Biochemist: An arginine on a loop stands out at this site on the target, a thioredoxin family protein from an Armatimonadota bacterium. The binder is an antibody Fv, with heavy (HC) and light (LC) chains each numbered sequentially.

Target: MRIEVIEVEPPCKKCKALLENARRAVEEAGLKAEVVKINALSEKAFQKYGLLLVPALDIDGVVVSQGKVLRAGQIAKLLGGKAR

Starting Fv: VH: DVQLQESGPSLVKPSQTLSLTCSVTGDSVEVYAYSWIRKFPGNRLEYMGYVDYDGDTNYNPSLKSRISITRDTSKNQYYLDLNSVTTEDTATYYCANDDLDYWGQGTLVTVSA VL: DIVLTQSPATLSVTPGNSVSLSCRASQSVDIFLHWYQQKSHESPRLLIKYASTLASGIPSRFSGSGSGTDFTLSINSVETEDFGMYFCQQSQDLPYTFGGGTKLEIK

The predicted pose of the binder on its target:
Amino acid sequence: MRIEVIEVEPPCKKCKALLENARRAVEEAGLKAEVVKINALSEKAFQKYGLLLVPALDIDGVVVSQGKVLRAGQIAKLLGGKAR
Amino acid sequence: DVQLQESGPSLVKPSQTLSLTCSVTGDSVEVYAYSWIRKFPGNRLEYMGYVDYDGDTNYNPSLKSRISITRDTSKNQYYLDLNSVTTEDTATYYCANDDLDYWGQGTLVTVSA
Amino acid sequence: DIVLTQSPATLSVTPGNSVSLSCRASQSVDIFLHWYQQKSHESPRLLIKYASTLASGIPSRFSGSGSGTDFTLSINSVETEDFGMYFCQQSQDLPYTFGGGTKLEIK
Repeated sequence: MRIEVIEVEPPCKKCKALLENARRAVEEAGLKAEVVKINALSEKAFQKYGLLLVPALDIDGVVVSQGKVLRAGQIAKLLGGKAR
Repeated sequence: DVQLQESGPSLVKPSQTLSLTCSVTGDSVEVYAYSWIRKFPGNRLEYMGYVDYDGDTNYNPSLKSRISITRDTSKNQYYLDLNSVTTEDTATYYCANDDLDYWGQGTLVTVSA
Repeated sequence: DIVLTQSPATLSVTPGNSVSLSCRASQSVDIFLHWYQQKSHESPRLLIKYASTLASGIPSRFSGSGSGTDFTLSINSVETEDFGMYFCQQSQDLPYTFGGGTKLEIK
């Protein structure tokens, strides 16, 4: 399972919080998932996603949220059925 | 680390509004969501609701339209207003983060004539 | 609302012995079941997240197991500081709900 946190560089406060929440969700729920940062303005991100409201969260190729800071518990529920 | 501290009156008369403040340090109410929980005499805990980072709320249906949770990002505080209280609202009130892993020390509020 | 039923209501134990506390949910809460300890005049303290994940700073004598509707908190070799109330809490559905608690007391 791969989780992409799509953010700007340098990251905003909400970008940092979403990344932290995604990492907490994976660690605390005991899930097997990789959490990676993606620069929203990179050429590869633009080709894949177009323009997103940052921060955004992608789970296994599906953008599940954009322009929001999901809580760690919300992310854990989104991952629960997929990572196990 | 995150610290939460409840403040407000310890005695409220029936039919009045119970108003409490939670002061947050170590985290931002602009970025994270925060909750209110209460514990009744007899050790029954009730989740009351939360306010999200953008001001959106979710309330326990048992409180109907009596509850309001708001925030002030400039003071890093969030608030509980519970309207039309009765003696059945006597409880210890806690503020906590949304995942309920950080709690304030709690404040006892007695509703009595 | 999801009802959490804890048993026993009171558990008397001699320090050094091991105990298990039960929490049953009225419908599946998957792994979204958490355990708290509350001593007199203190706020709740998180012990276990997501059924089995030990919270930071919690001694390894505490452990949790279960999924779905049946959950257990185990305390291996109870110490005198472990006496107090224990609550389970579900985060599967809003509103979040708590169990009625188990009082752990010295025999």

How do they meet?

Structural biologist: That arginine, target R71, sits against HC A33 and Y50 and forms salt bridges with HC D52 and D98. The LC covers the helical surface around target E28 and A76. Every structure and binding effect here is computed, not measured. Each mutant is compared with the incumbent, the best design so far.

Biochemist: How does HC V31T + HC Y50P + LC Y50W affect the favourability of binding?

Structural biologist: It is predicted to drop sharply. In the incumbent, HC V31 touches target K13 and A17, HC Y50 rests on R71, and LC Y50 covers target E28, A29 and A76. Proline removes a ring and tryptophan needs more room, but the mutant has no reliable pose to show which matters.

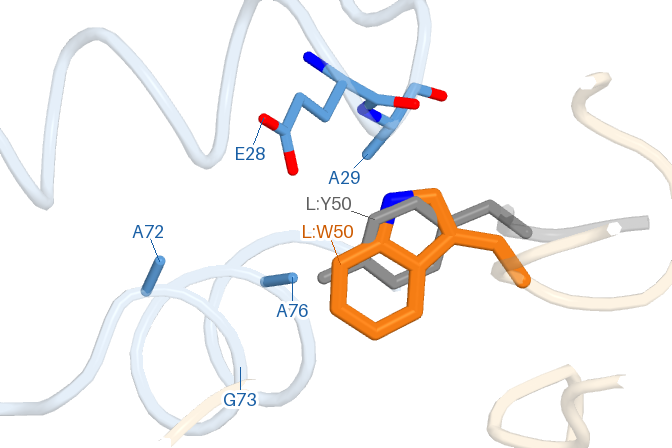
LC Y50W near target E28, A29 and A76, with the old side chain gray, the new one orange and the target blue. These views use one predicted model apiece and draw its polar contacts as dashes; the text counts only contacts that most of the models share.

Biochemist: What's the verdict on HC Y32D + HC D98S + LC Y50R?

Structural biologist: Unfavourable, with much weaker predicted binding. HC Y32, in CDR-H1, normally touches target A17 and hydrogen-bonds to E20. Aspartate there could repel E20, while serine at HC 98 gives up a charge partner for R71. The new contacts are uncertain.

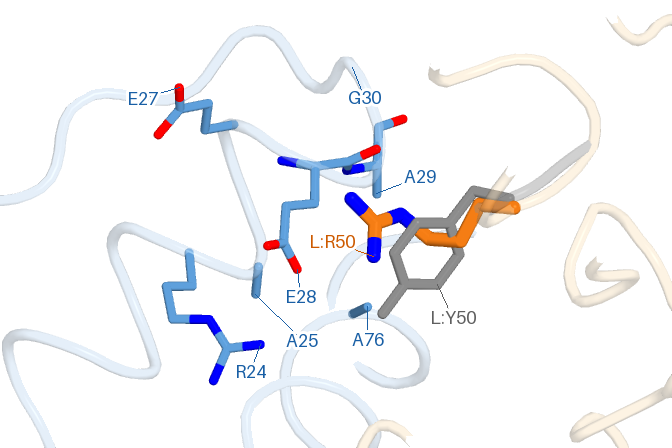
LC Y50R overlaid on the incumbent's pose, near target R24, E28 and A29.

Biochemist: Is HC Y53F + HC D99Q + LC D30S likely to harm binding?

Structural biologist: Yes, likely harmful. HC Y53, in CDR-H2, lies against target K14, K68 and V69 and hydrogen-bonds to V69's backbone. HC D99 pairs with target R24, and LC D30 with target R84. Losing the hydroxyl and those charges may explain it, though no dependable pose emerges.

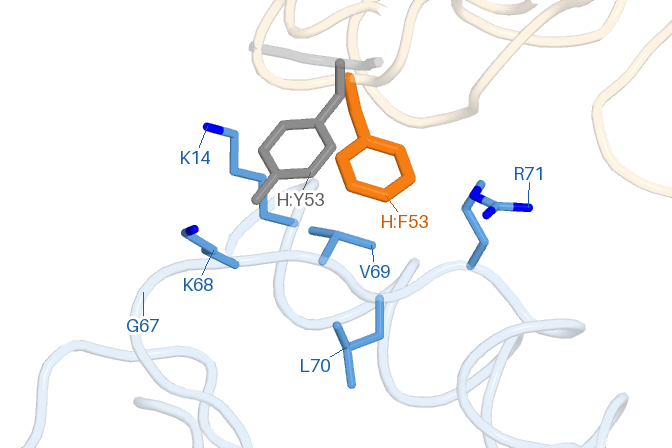
HC Y53F beside target K14, K68 and V69.

Biochemist: Is HC Y53V + LC F32Q + LC Y50N a stronger binder than the incumbent?

Structural biologist: No, it is modelled as weaker, with its placement unresolved. Every mutation removes an aromatic ring, including LC F32 in CDR-L1, which rests on target A76 and K77. Smaller or more polar side chains presumably cover those surfaces poorly.

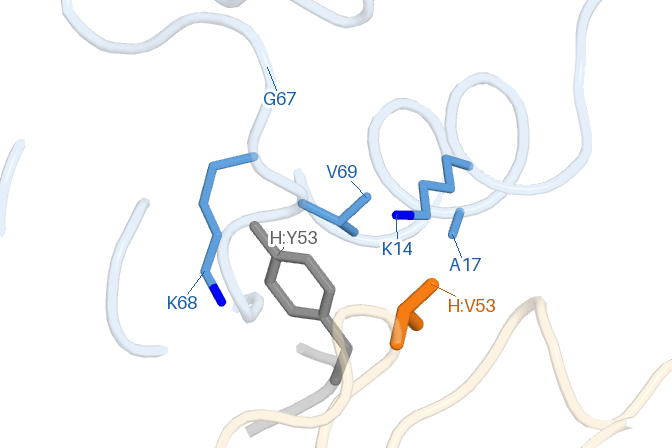
HC Y53V near target K14, K68 and V69.

Biochemist: Does HC Y32W make the association less stable?

Structural biologist: No, predicted stability is about the same. Tryptophan keeps the contact with target A17 and trades the hydrogen bond to E20 for packing against E20 and N21. The exchange appears even, and the incumbent stays.

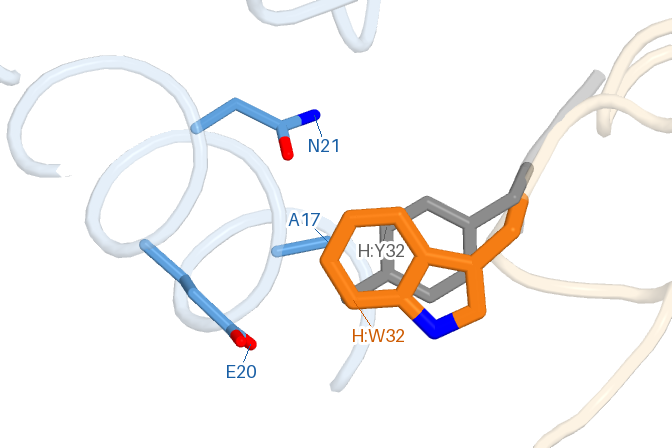
HC Y32W with target A17, E20 and N21.

Biochemist: What does LC F32D do to the favourability of binding?

Structural biologist: It falls steeply in the prediction. Aspartate might seem a good partner for target K77, but much of a lysine is hydrocarbon, and the phenyl ring lies against both it and A76. Without a trustworthy pose, I can only infer that charge cannot replace that packing.

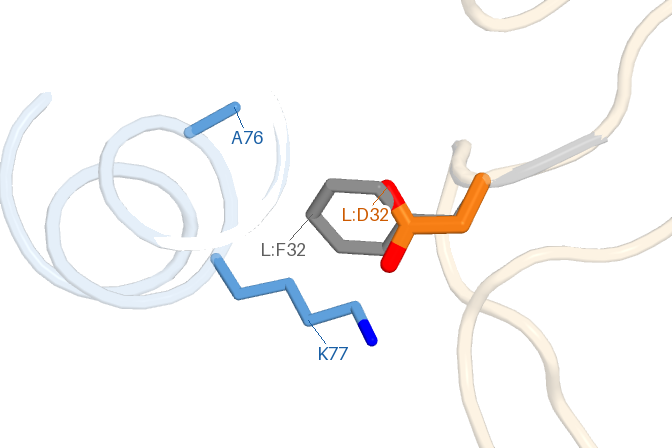
LC F32D superimposed on the incumbent's pose, beside target A76 and K77.

Biochemist: And the verdict on LC Y50N alone?

Structural biologist: Unfavourable: binding is computed to weaken. This CDR-L2 asparagine still touches target E28 and hydrogen-bonds to its backbone, but no longer reaches A29 or A76. LC K49 also loses its salt bridge to E28, along with its unfavourable closeness to target R24. Covering the alanines seems worth more than the new hydrogen bond.

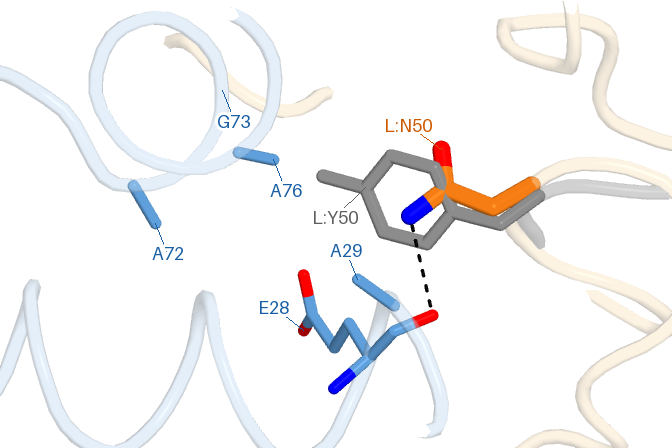
LC Y50N with target E28, A29 and A76.

Biochemist: Would HC Y32F + HC Y53W + LC Y50I be harmful?

Structural biologist: Yes, probably very harmful. Phenylalanine lacks the hydroxyl for target E20, tryptophan is bulkier beside V69, and isoleucine replaces a flat ring with a branched chain. Hydrophobicity alone seems insufficient, but the uncertain pose leaves the cause open.

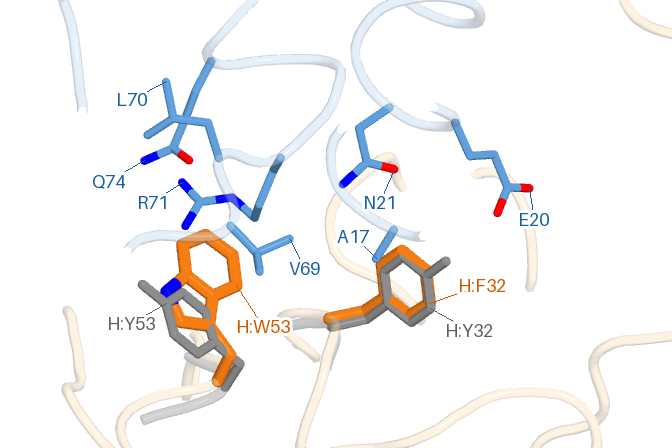
HC Y53W and HC Y32F laid onto the incumbent's pose, near target E20, V69 and R71.

Biochemist: Does HC E30D + HC V31I + LC Y50D bind more strongly than the incumbent?

Structural biologist: No, far more weakly by prediction. The CDR-H1 mutations are conservative, and HC E30 only grazes target K14. I suspect LC Y50D, which swaps a ring for a negative charge beside target E28, but the mutations come together and yield no convincing pose.

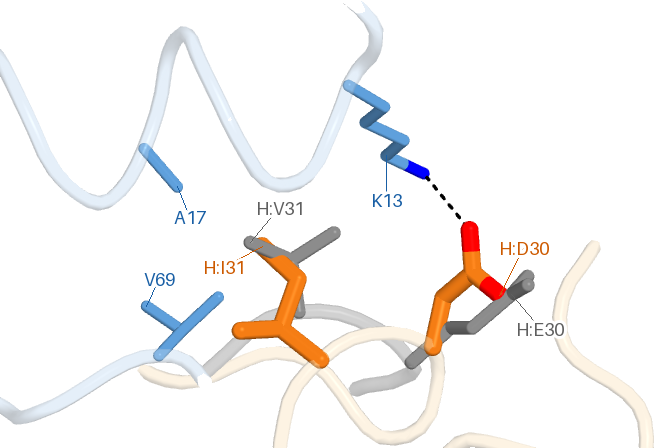
HC V31I and HC E30D near target K13, A17 and V69.

Biochemist: Does HC D52P + HC Y53H + LC D30G destabilise the association?

Structural biologist: No, modelled stability barely moves. Histidine preserves tyrosine's packing and its hydrogen bond to the target V69 backbone. The salt bridges from HC D52 to R71 and LC D30 to R84 disappear, while LC Y96 gains a hydrogen bond to R71 and HC V31 reaches target K14. Those gains may compensate. The incumbent remains.

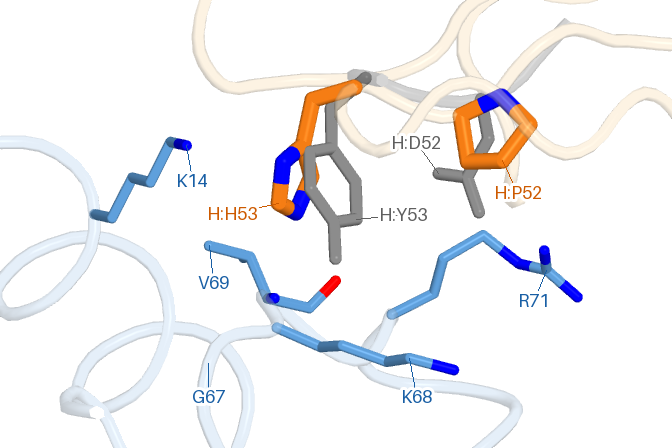
HC Y53H and HC D52P with target K68, V69 and R71.

Biochemist: How does binding favourability respond to HC D98E + HC D99T + LC Y50L?

Structural biologist: The prediction has it going far down. In CDR-H3, D98 meets target R71, while D99 pairs with R24 and hydrogen-bonds to the G73 backbone. One acid lengthens, the other is neutralised, and LC 50 loses its ring. No clear pose separates these effects.

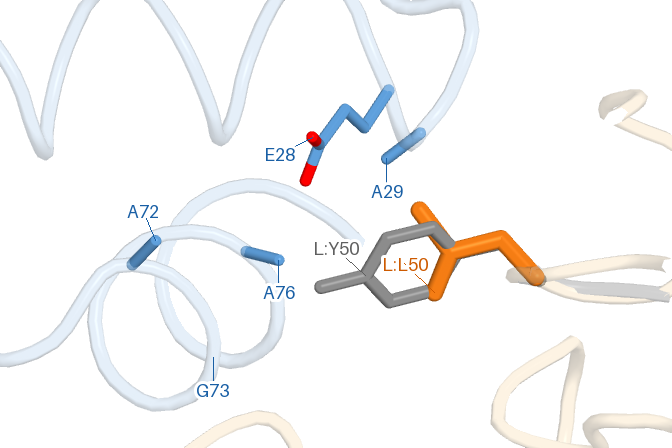
LC Y50L placed on the incumbent's pose, near target E28, A29 and A76.

Biochemist: What's the verdict on HC D52Q + LC K49Y + LC Y96D?

Structural biologist: Strongly unfavourable for predicted binding. The charges pairing HC D52 with target R71 and framework residue LC K49 with target E28 both go. LC Y96, in CDR-L3, has no lasting target contact in the incumbent, though an acid there might disturb chain pairing. That is conjecture, since the pose is unreliable.

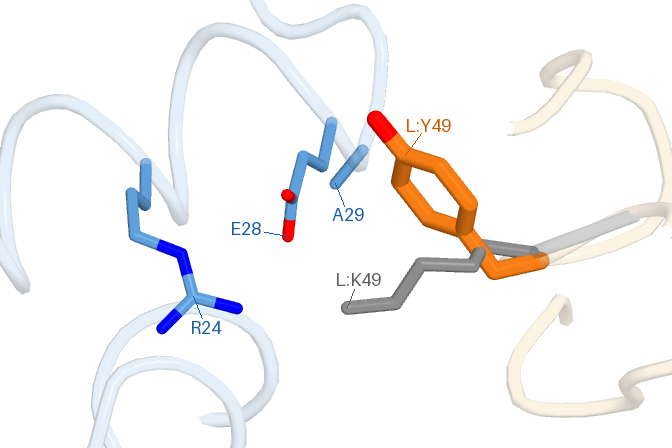
LC K49Y overlaid on the incumbent's pose, beside target R24, E28 and A29.

Biochemist: Is LC D30E + LC F32N + LC Y96L likely to hurt?

Structural biologist: Yes, binding is expected to suffer badly. Glutamate retains the charge facing target R84, but asparagine removes the ring from A76 and K77. That echoes LC F32D, although leucine could contribute and the new contacts are unknown.

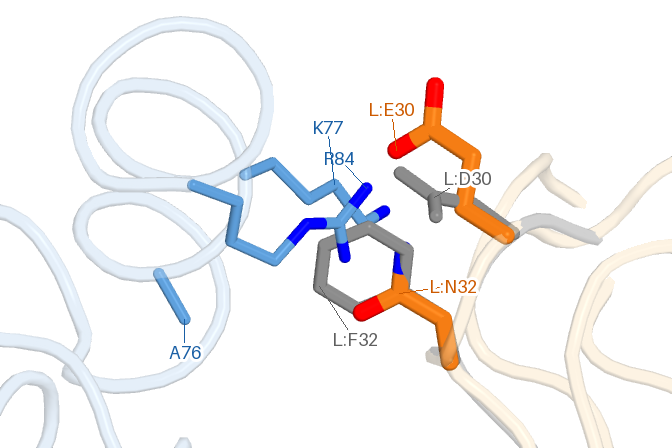
LC F32N and LC D30E superimposed on the incumbent's pose, near target A76, K77 and R84.

Biochemist: Is LC Q92E stronger than the incumbent?

Structural biologist: No, it is predicted to be equivalent. This CDR-L3 residue hydrogen-bonds to target K77 through its own backbone, before and after. The added charge finds no salt bridge, and the mutation is not kept.

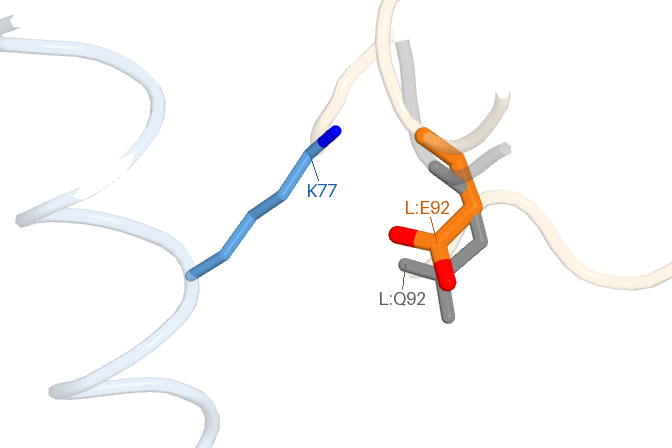
LC Q92E beside target K77.

Biochemist: Does LC F32Y make the complex less stable?

Structural biologist: No, computed stability is similar. The ring stays on target K77, and a hydrogen bond to A76's backbone replaces the packing there. Elsewhere, HC D99 loses its salt bridge to target R24. Either ring seems acceptable, and the incumbent keeps phenylalanine.

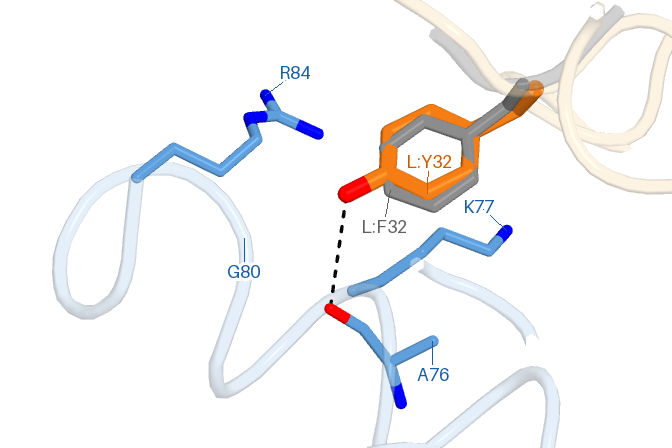
LC F32Y with target A76, K77 and R84.

Biochemist: How do HC A33D + HC D98Q + LC Y50Q affect favourability?

Structural biologist: It drops a long way in the model. Beside target R71, a small nonpolar contact becomes an acid and the established acid becomes neutral. Moving the charge may spoil the geometry, or losing the LC ring may dominate; the pose is too doubtful to say.

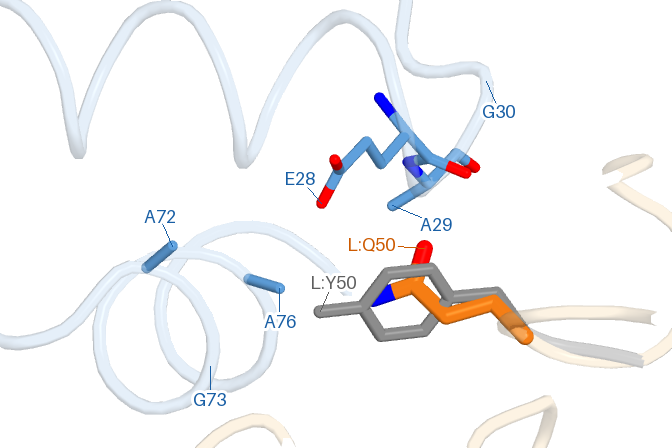
LC Y50Q laid onto the incumbent's pose, near target E28, A29 and A76.

Biochemist: What's the verdict on HC D99E?

Structural biologist: Favourable, with stronger predicted binding. Glutamate keeps the hydrogen bond to the target G73 backbone and adds one to A72. It packs against R24 instead of forming a salt bridge and comes near the like-charged E28, while LC K49 stops packing on E28. The extra methylene probably helps it reach the start of the target helix, where exposed backbone amides welcome a carboxylate. This becomes the incumbent.

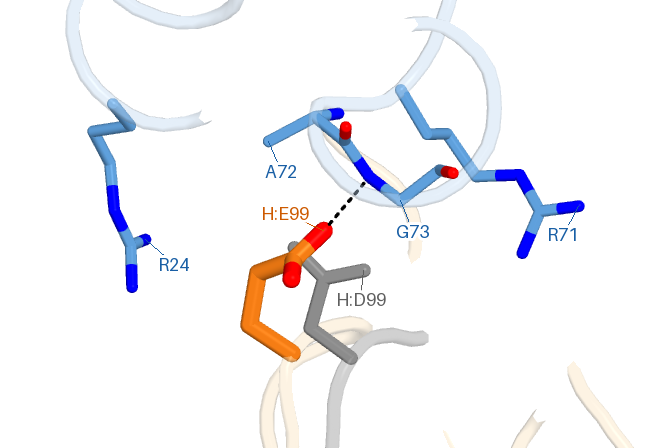
HC D99E with target R24, R71, A72 and G73.

Biochemist: On that background, is HC V31L + HC Y34L + LC S52K likely to be harmful?

Structural biologist: No, likely very beneficial. Valine at HC 31 touches target K13, K14 and A17, whereas leucine touches only K14. HC E30 shifts its salt bridge from target K13 to K16 and packs on K13. HC Y53 moves from K14 to A17, which HC Y32 releases. Neither HC 34 nor LC 52 contacts the target steadily, before or after. The HC loops may seat better, but the contacts don't single out a cause. All three mutations are kept.

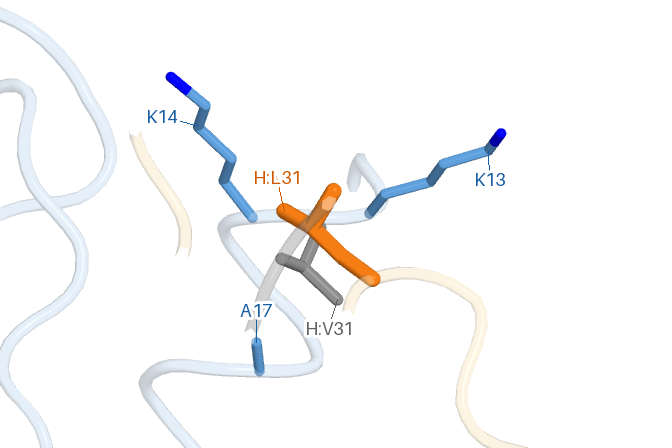
HC V31L with target K13, K14 and A17.

Biochemist: Which design comes out best overall?

Structural biologist: That one, HC V31L + HC Y34L + HC D99E + LC S52K. It has a confidently modelled interface and is predicted to bind far better than the start.

Final Fv: VH: DVQLQESGPSLVKPSQTLSLTCSVTGDSVELYALSWIRKFPGNRLEYMGYVDYDGDTNYNPSLKSRISITRDTSKNQYYLDLNSVTTEDTATYYCANDELDYWGQGTLVTVSA VL: DIVLTQSPATLSVTPGNSVSLSCRASQSVDIFLHWYQQKSHESPRLLIKYAKTLASGIPSRFSGSGSGTDFTLSINSVETEDFGMYFCQQSQDLPYTFGGGTKLEIK

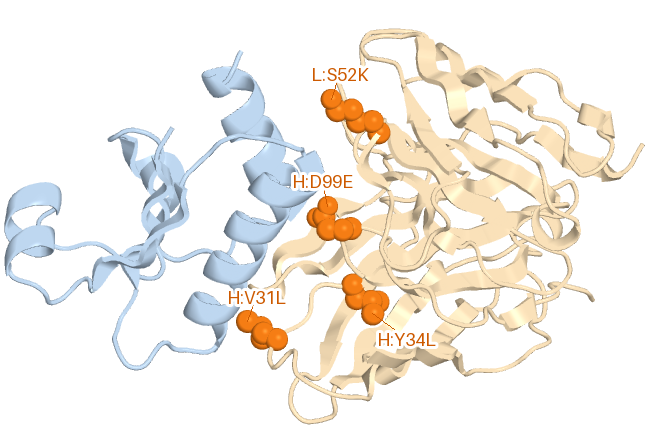
The final complex, with the target pale blue, the binder pale orange and the mutated side chains as orange spheres.

Biochemist: So what does this target want from a binder?

Structural biologist: The predictions favour acids and rings around its basic residues. In the final model, target R71 is flanked by HC Y50, Y53 and D98, hydrogen-bonds to LC Y96, and forms a salt bridge with HC E99, which retains its hold on the G73 backbone. HC D52, D54 and D56 now pair with target K68, HC E30 with K16, and HC D101 with R24. Glutamate at HC 99 is the only gain isolated to a single mutation; HC L31, HC L34 and LC K52 are supported only as a set.

On the LC, the predictions favour tyrosine at 50 over target E28, A29 and A76, with LC K49 alongside, and phenylalanine or tyrosine at 32 against K77. HC 32 tolerates tryptophan and LC 92 glutamate, while histidine at HC 53 holds up in one combination. They disfavour trading the LC rings for small polar or acidic side chains. Every mutant replacing LC Y50 or HC D98 also fares worse, though only LC Y50N isolates the effect.